Client: The target is an N-acetyltransferase from Vibrio: MPFTIEPITHKHIDSVAKVIFDSFASNQVDSEHVNEEFLDYLTYMSVTNVESNLGYVAVDSNNEIIAGVLCCDLKEALSFDNADDDSMMAILKELNSKYFETLTVPERSYLQVKFIGVRNDHSGQGIASALINAALNNGRALGFRFVQAESAGSRSQYVFERMGFSAKASVKYDEFLFNGTKPFHATEEHQSIKLMIKKL

The starting minibinder is: LRFVSAIYEDDGESYRIVGIMMKEKDGIFEYSIITPNGPIIVTVEIDEDEKRVRVISVISDSPKNERILRVWLEELLRELQ

Backbone model:
């Protein structure tokens, strides 16, 4: 299936946010986090990626958006201000703290590959890898020295490993506590979330 | 309202203008609004019972953001209804 990789522009925002949202809805173990607020966040992230020029879309021969990747500067993403109120933010804070707590993360040093989504009817065609490669090539050109991803399941972890990422930290879903309870449930394909790092 | 999104039209082009709430305390809200002309940081007081919004401060480096902010504030007020 032919496709092209393009930088995200304003005309893509609603479509790429929806494609990523639907991809997470299809593959999410805990549907509680795939809600209207998450779609709003993906829309916000898509707008930021237009302004930052860090994000990419895949477009088919009919000019339809079939996939997207949204990125940010990790320096801007390490605040975790709502970790006390959001279990997803809390687990990401714990994951990142295991590696970055004692490291300085300067501006424009770590590119974060934050969200990747491919339409389910286009999966398995190398689209995600093509999007990641485009983002990494651009990040390298902009002076980023490293790339970081927070990989939630074994399939994506395998893809990142094949692309030269290494797991630097991990949090097991069955062990993670949020306000005294376990908000996530491990499955065969989702045992842990891993912090994946590659030198650019 | 954590996210407020408005459509801004200029010269035949449409832009999605998204603001995200950064802080909230005692009815005072700080939003960061992403625009093509740089960000707007706006602090508002929201009275949900009276359906009113009062602008306390605005930080923006571009005069082009004046119309964008007005459109965005109208959407914030509309969503309060």
């Amino acid at each position: 299936m032919p496709f092209t990789i393009e930088p995200i522009t304003h005309k893509h925002i609603d479509s790429v946010a929806k494609v990523i949202f639907d991809s997470f809805a299809s593959n999410q173990v805990d549907s509680e986090h795939v809600n209207e607020e998450f779609l709003d966040y993906l829309t916000y992230m898509s707008v930021t990626n237009v302004e930052s020029n860090l994000g990419y879309v895949a477009v088919d021969s009919n000019n339809e958006i079939i996939a997207g990747v949204l990125c940010c500067d990790l320096k801007e993403a390490l605040s975790f201000d709502n970790a006390d109120d959001d279990s997803m933010m809390a687990i990401l804070k714990e994951l990142n703290s295991k590696y970055f707590e004692t490291l300085t993360v300067p501006e424009r040093s770590y590119l974060q590959v934050k969200f990747i989504g491919v339409r389910n009817d286009h999966s398995g065609q190398g689209i995600a890898s093509a999007l990641i490669n485009a983002a990494l090539n651009n990040g390298r050109a902009l002076g980023f020295r490293f790339v970081q991803a927070e990989s939630a399941g074994s399939r994506s972890q395998y893809v990142f490993e094949r692309m030269g990422f290494s797991a630097k930290a991990s949090v097991k879903y069955d062990e993670f506590l949020f306000n005294g309870t376990k908000p996530f449930h491990a499955t065969e394909e989702h045992q842990s979330i891993k912090l994946m790092i590659k030198k650019l | 309202l954590r996210f407020v999104s408005a459509i801004y039209e200029d010269d035949g082009e449409s832009y999605r203008i998204v603001g995200i709430m950064m802080k909230e305390k005692d009815g005072i809200f700080e939003y960061s609004i992403i625009t093509p002309n740089g960000p707007i940081i706006v602090t508002v007081e929201i009275d949900e019972d009276e359906k009113r919004v009062r602008v306390i401060s605005v930080i923006s480096d571009s005069p082009k953001n004046e119309r964008i902010l007005r459109v965005w504030l109208e959407e914030l007020l509309r969503e309060l209804q």

Consultant: The structures, and whether each mutation helps or harms binding, are computational predictions that no measurement has confirmed.

Client: What does I7S/S14T, in the binder's first and second strands, do?

Consultant: The modelled interface is essentially unchanged. Neither isoleucine nor serine at position 7 keeps a steady contact with the target. S14 only grazes target H10, and threonine lets that go at no apparent cost. The starting design remains the parent sequence, the best so far, on which the next variant is built.

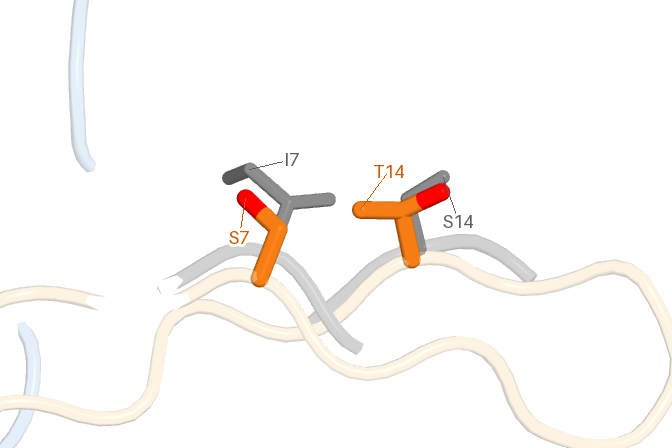
Binder mutations I7S/S14T, with old side chains in gray and new ones in orange; target residues, blue in close-ups, are too distant to appear here. The close-ups each come from a single predicted structure, whose polar contacts are dashed; some don't hold up in repeat predictions, and the text doesn't count them.

Client: What about Y15L, in the second strand?

Consultant: This variant is expected to be a far weaker binder, and it is dropped. Y15 rests against target H10, whereas with leucine the binder has no reliable predicted placement. Losing a ring against the histidine may matter, but that is only an inference.

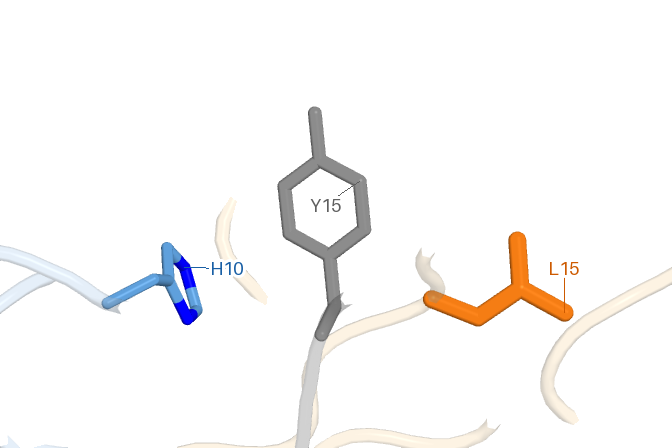
Y15L beside target H10, with the variant laid onto the parent's pose.

Client: And F3M/R16M, in the first and second strands?

Consultant: The modelled interface deteriorates sharply, so the parent sequence stays. Binder F3 lies against E37, D40, Y41 and Y44 on a target helix, and binder R16 forms a salt bridge with target D14. With the methionines, the binding arrangement becomes uncertain. An aromatic ring and a positive charge disappear together, so the blame cannot be divided.

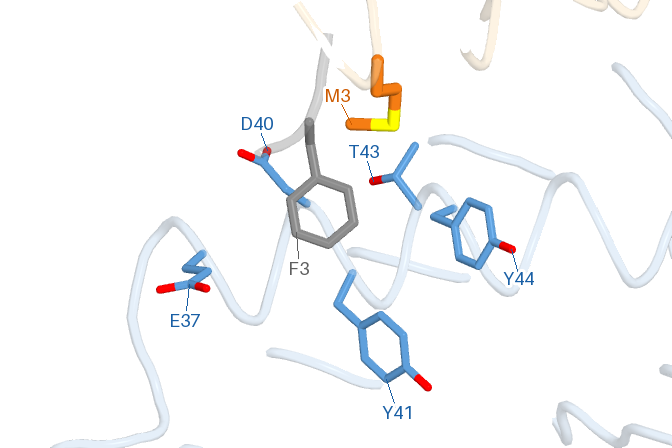
F3M with target E37, D40, Y41, T43 and Y44.

Client: How does V18A, in the second strand, fare?

Consultant: It is expected to enhance affinity, and it joins the parent sequence. Valine contacts target Y44, while alanine, although smaller, contacts both Y44 and V47. A plausible reading is that a lone methyl group lets the strand settle closer to the target helix.

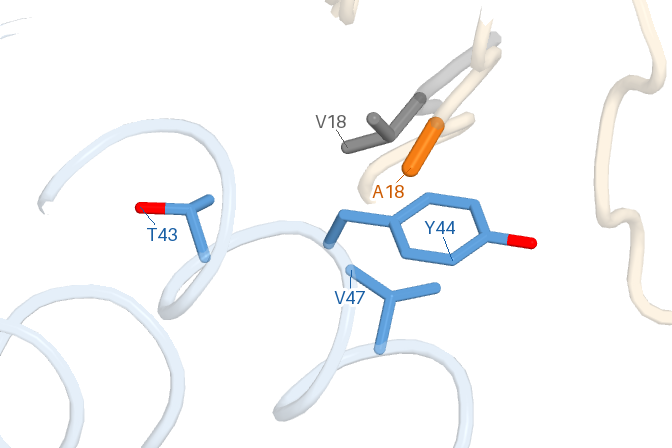
V18A with target T43, Y44 and V47.

Client: What happens with I34L, in the third strand?

Consultant: The modelled interface deteriorates, and I34 is retained. Isoleucine sits against target Y44, V47, T48 and E51. Leucine no longer reaches E51, and elsewhere the salt bridge between binder R2 and target E37 is lost. These side chains are alike in size and hydrophobicity, so where they branch probably decides the fit.

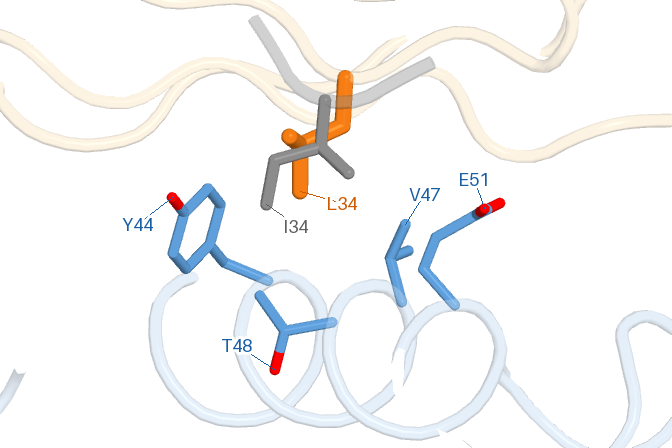
I34L with target Y44, V47, T48 and E51.

Client: And T35G, in the adjoining loop?

Consultant: Predicted affinity stays about the same, and the mutation is not carried forward. Threonine and glycine both just brush target E51, which suggests that the threonine side chain contributes little.

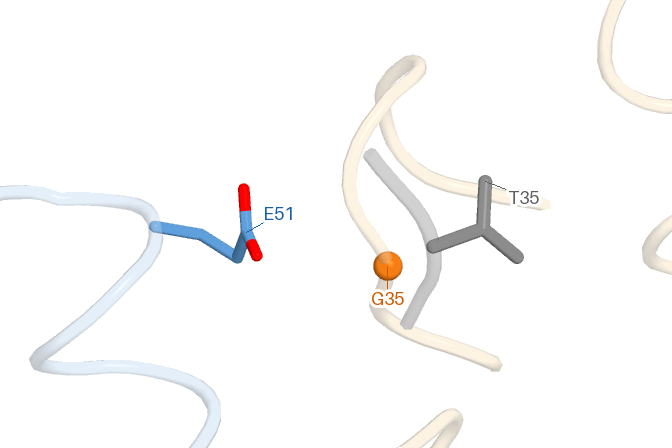
T35G beside target E51.

Client: What does I20R do in the second strand?

Consultant: The modelled interface improves, and R20 enters the parent sequence alongside A18. Both isoleucine and arginine lean on target Y44, so the contacts alone don't explain the gain. Arginine can lay its long chain or flat, charged tip against an aromatic ring, and it may suit this generally acidic site, but no new salt bridge appears.

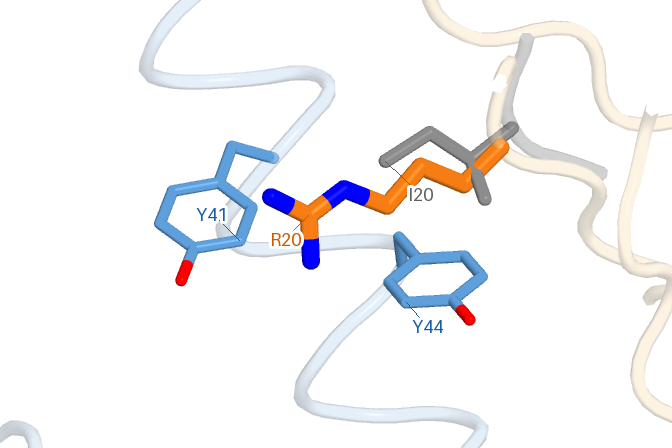
I20R with target Y41 and Y44.

Client: Back in the first strand, what about F3A?

Consultant: It is expected to reduce affinity greatly and is set aside. The phenylalanine spans target E37, D40, Y41 and Y44, and with alanine no dependable complex emerges. A methyl group presumably cannot cover the stretch of helix that the ring does.

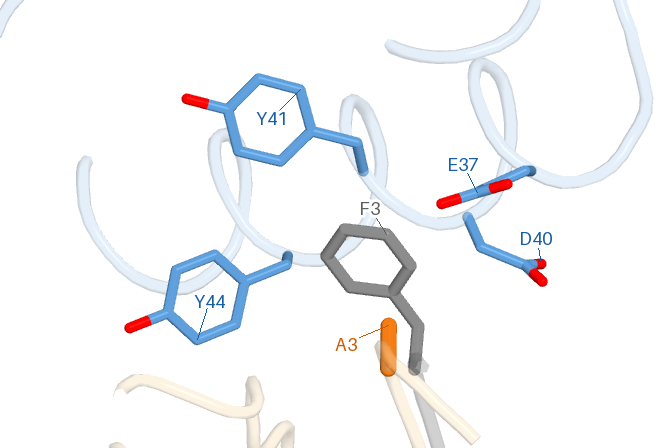
F3A with target E37, D40, Y41 and Y44.

Client: And F3R?

Consultant: A much weaker binder is expected, so F3 stays. Arginine could in principle pair with target E37 or D40, but the phenylalanine's contacts give way to an uncertain placement. This patch also includes target Y41 and Y44, and it seems to favor a hydrophobic ring over a complementary charge.

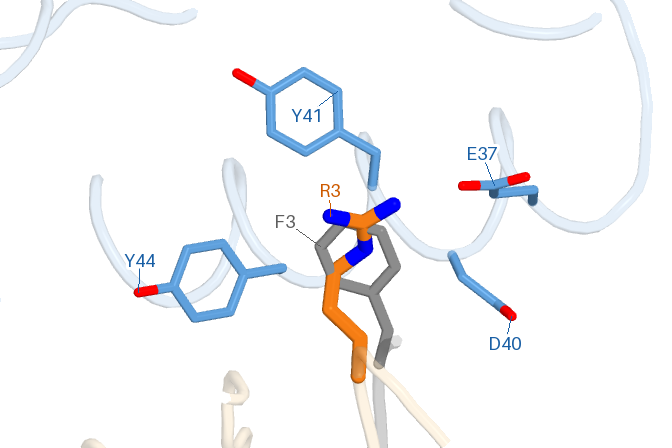
F3R with target E37, D40, Y41 and Y44.

Client: How does F3K compare with the parent sequence?

Consultant: The modelled interface deteriorates severely, and the variant is discarded. There is no trustworthy arrangement from which to read the lysine's contacts. It is flexible and its charge is costly to bury, which probably makes it a poor substitute for a flat ring beside the target's tyrosines.

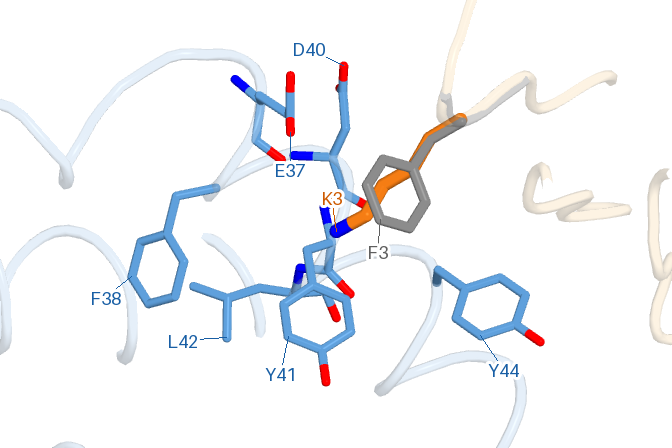
F3K laid onto the parent's pose, with nearby target residues including E37, D40, Y41 and Y44.

Client: What comes of F3L/Y15L?

Consultant: The pair is expected to reduce affinity by a wide margin, and neither is kept. Binder L3 holds on to target D40 and Y44 but loses E37 and Y41, while binder L15 still meets target H10. Elsewhere, binder R16 leaves target T43, binder A18 leaves target Y44, and binder P36 gains target E51, which suggests a shift in seating. Y15L is already damaging alone, so the share due to F3L is unknown.

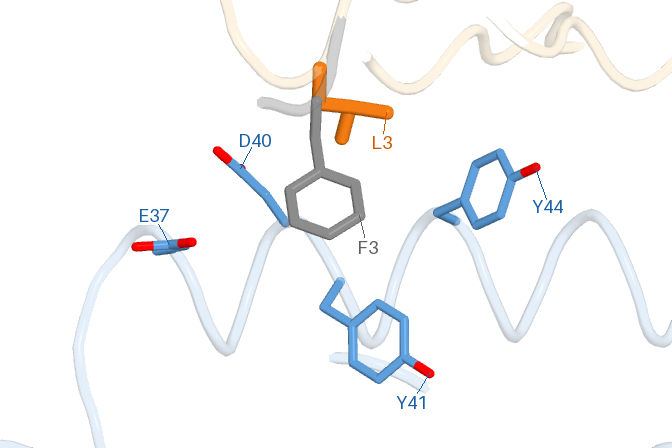
F3L with target E37, D40, Y41 and Y44.

Client: What about R16N, in the second strand?

Consultant: This is expected to be a far weaker binder, so R16 remains. Arginine runs along target I13, T43 and V47 and forms the salt bridge with D14. Asparagine keeps I13 and V47 but loses T43 and the bridge. It is short and neutral, and the missing charge pair is the likeliest cause.

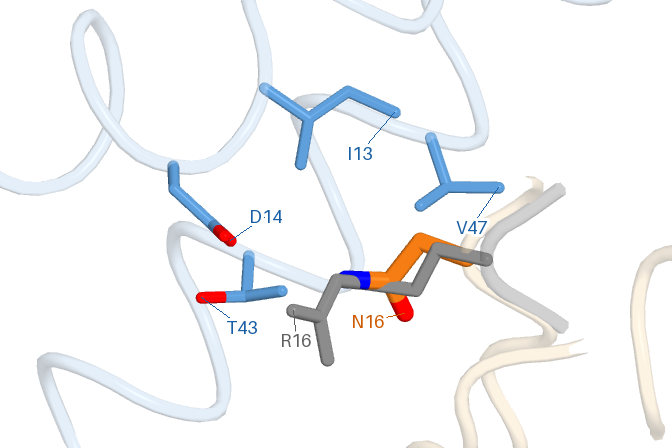
R16N with target I13, D14, T43 and V47.

Client: And D47N, in the binder's fourth strand?

Consultant: No real change in affinity is expected, and the parent sequence stands. Neither aspartate nor asparagine engages the target steadily, so this charge appears to matter little to the interface.

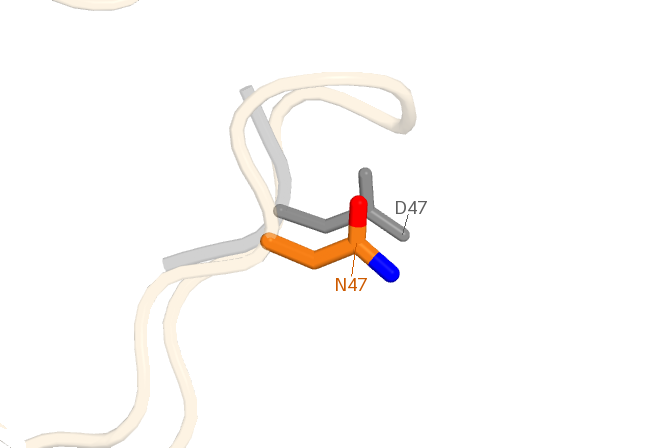
Binder mutation D47N, with no target residue near enough to be drawn.

Client: How does G19Y, in the second strand, turn out?

Consultant: The modelled interface deteriorates greatly, and G19 is kept. Glycine makes only glancing contact with target Y44, and the tyrosine variant cannot be placed with confidence. A large ring may crowd the interface or disturb the binder's own fold; the contacts don't tell these apart.

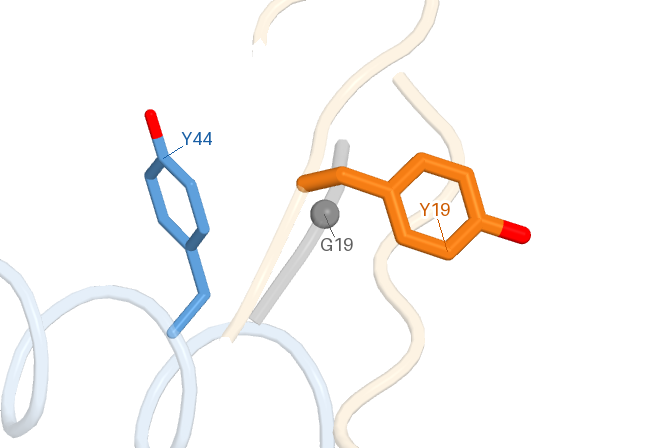
G19Y beside target Y44.

Client: What about A18I/T35H, pairing a strand mutation with a loop mutation?

Consultant: Together they are expected to reduce affinity sharply, and both are dropped. Binder I18 keeps alanine's contacts with target Y44 and V47 and adds T43, while binder H35, like threonine, only skims target E51. Binder R16 loses target T43, and binder P36 gains target E51. Extra bulk at position 18 may prop the strand away from the helix, which would fit alanine's advantage over valine, though T35H could contribute too. Added contacts need not mean a better fit.

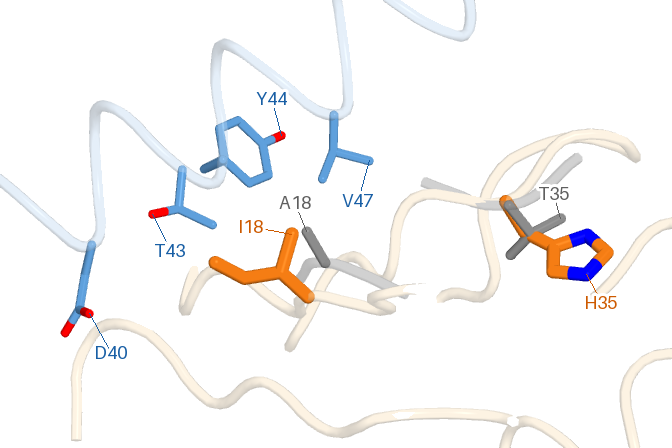
A18I/T35H with target D40, T43, Y44 and V47.

Client: And Y15T/S32Q, in the second and third strands?

Consultant: This variant is expected to be a stronger binder and becomes the parent sequence. Binder S32 hardly reaches target Y44, whereas the longer glutamine forms a hydrogen bond with it. Binder T15 preserves the tyrosine's contact with target H10, and binder R16 gives up target T43. The hydrogen bond is an attractive explanation, but neither mutation appears alone, so neither can take the credit. At least alongside Q32, position 15 needs no ring. Leucine's trouble there may instead reflect its shape or its lack of a hydroxyl.

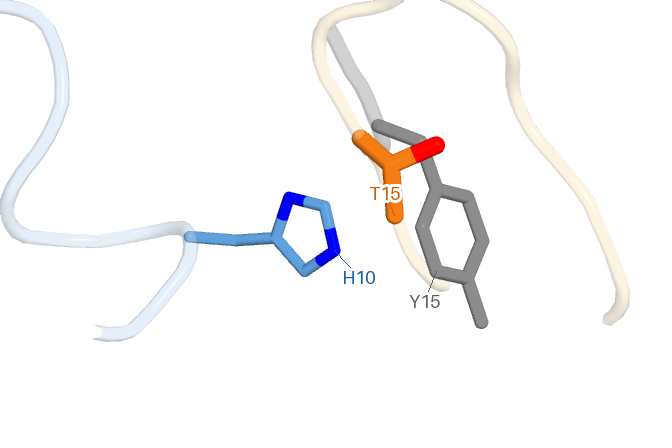
Y15T beside target H10.

Client: Which design is best overall?

Consultant: The one carrying Y15T/V18A/I20R/S32Q. It is expected to be a far stronger binder than the starting design, and its interface is predicted with confidence. Its sequence is: LRFVSAIYEDDGESTRIAGRMMKEKDGIFEYQIITPNGPIIVTVEIDEDEKRVRVISVISDSPKNERILRVWLEELLRELQ

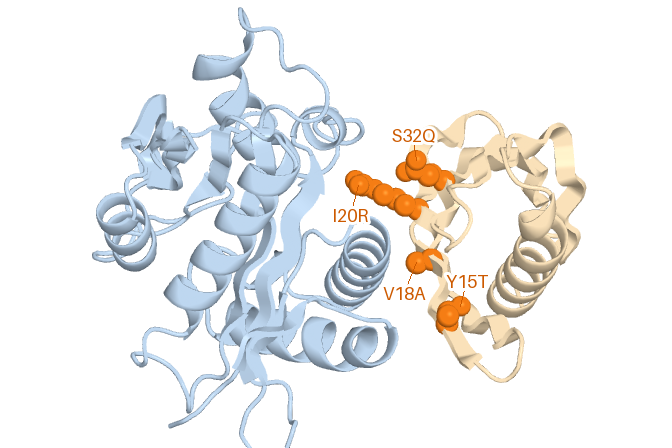
The whole final complex, with the target in pale blue, the binder in pale orange and the side chains that differ from the start as orange spheres.

Client: So what does this target want from a binder?

Consultant: The predictions favor a sheet fitted closely against the target's helices and centered on target Y44, which binder F3, A18, R20, Q32 and I34 all meet. They favor phenylalanine at position 3 to cover target E37, D40, Y41 and Y44, a small alanine at 18, and isoleucine at 34 to extend along target V47, T48 and E51. Arginine is preferred to isoleucine at 20. A hydrogen-bonding glutamine at 32 and a threonine at 15, against target H10, are supported as a pair.

They also favor long, positive side chains facing the target's acids: binder R16 with target D14 and, on less direct evidence, binder R2 with target E37. The mutations tried at binder positions 7, 14 and 47, and glycine at 35, make little predicted difference. The things to avoid are small, flexible or charged replacements for F3, leucine at 15 or 34, a short neutral residue at 16, and bulk at 19 or, probably, at 18.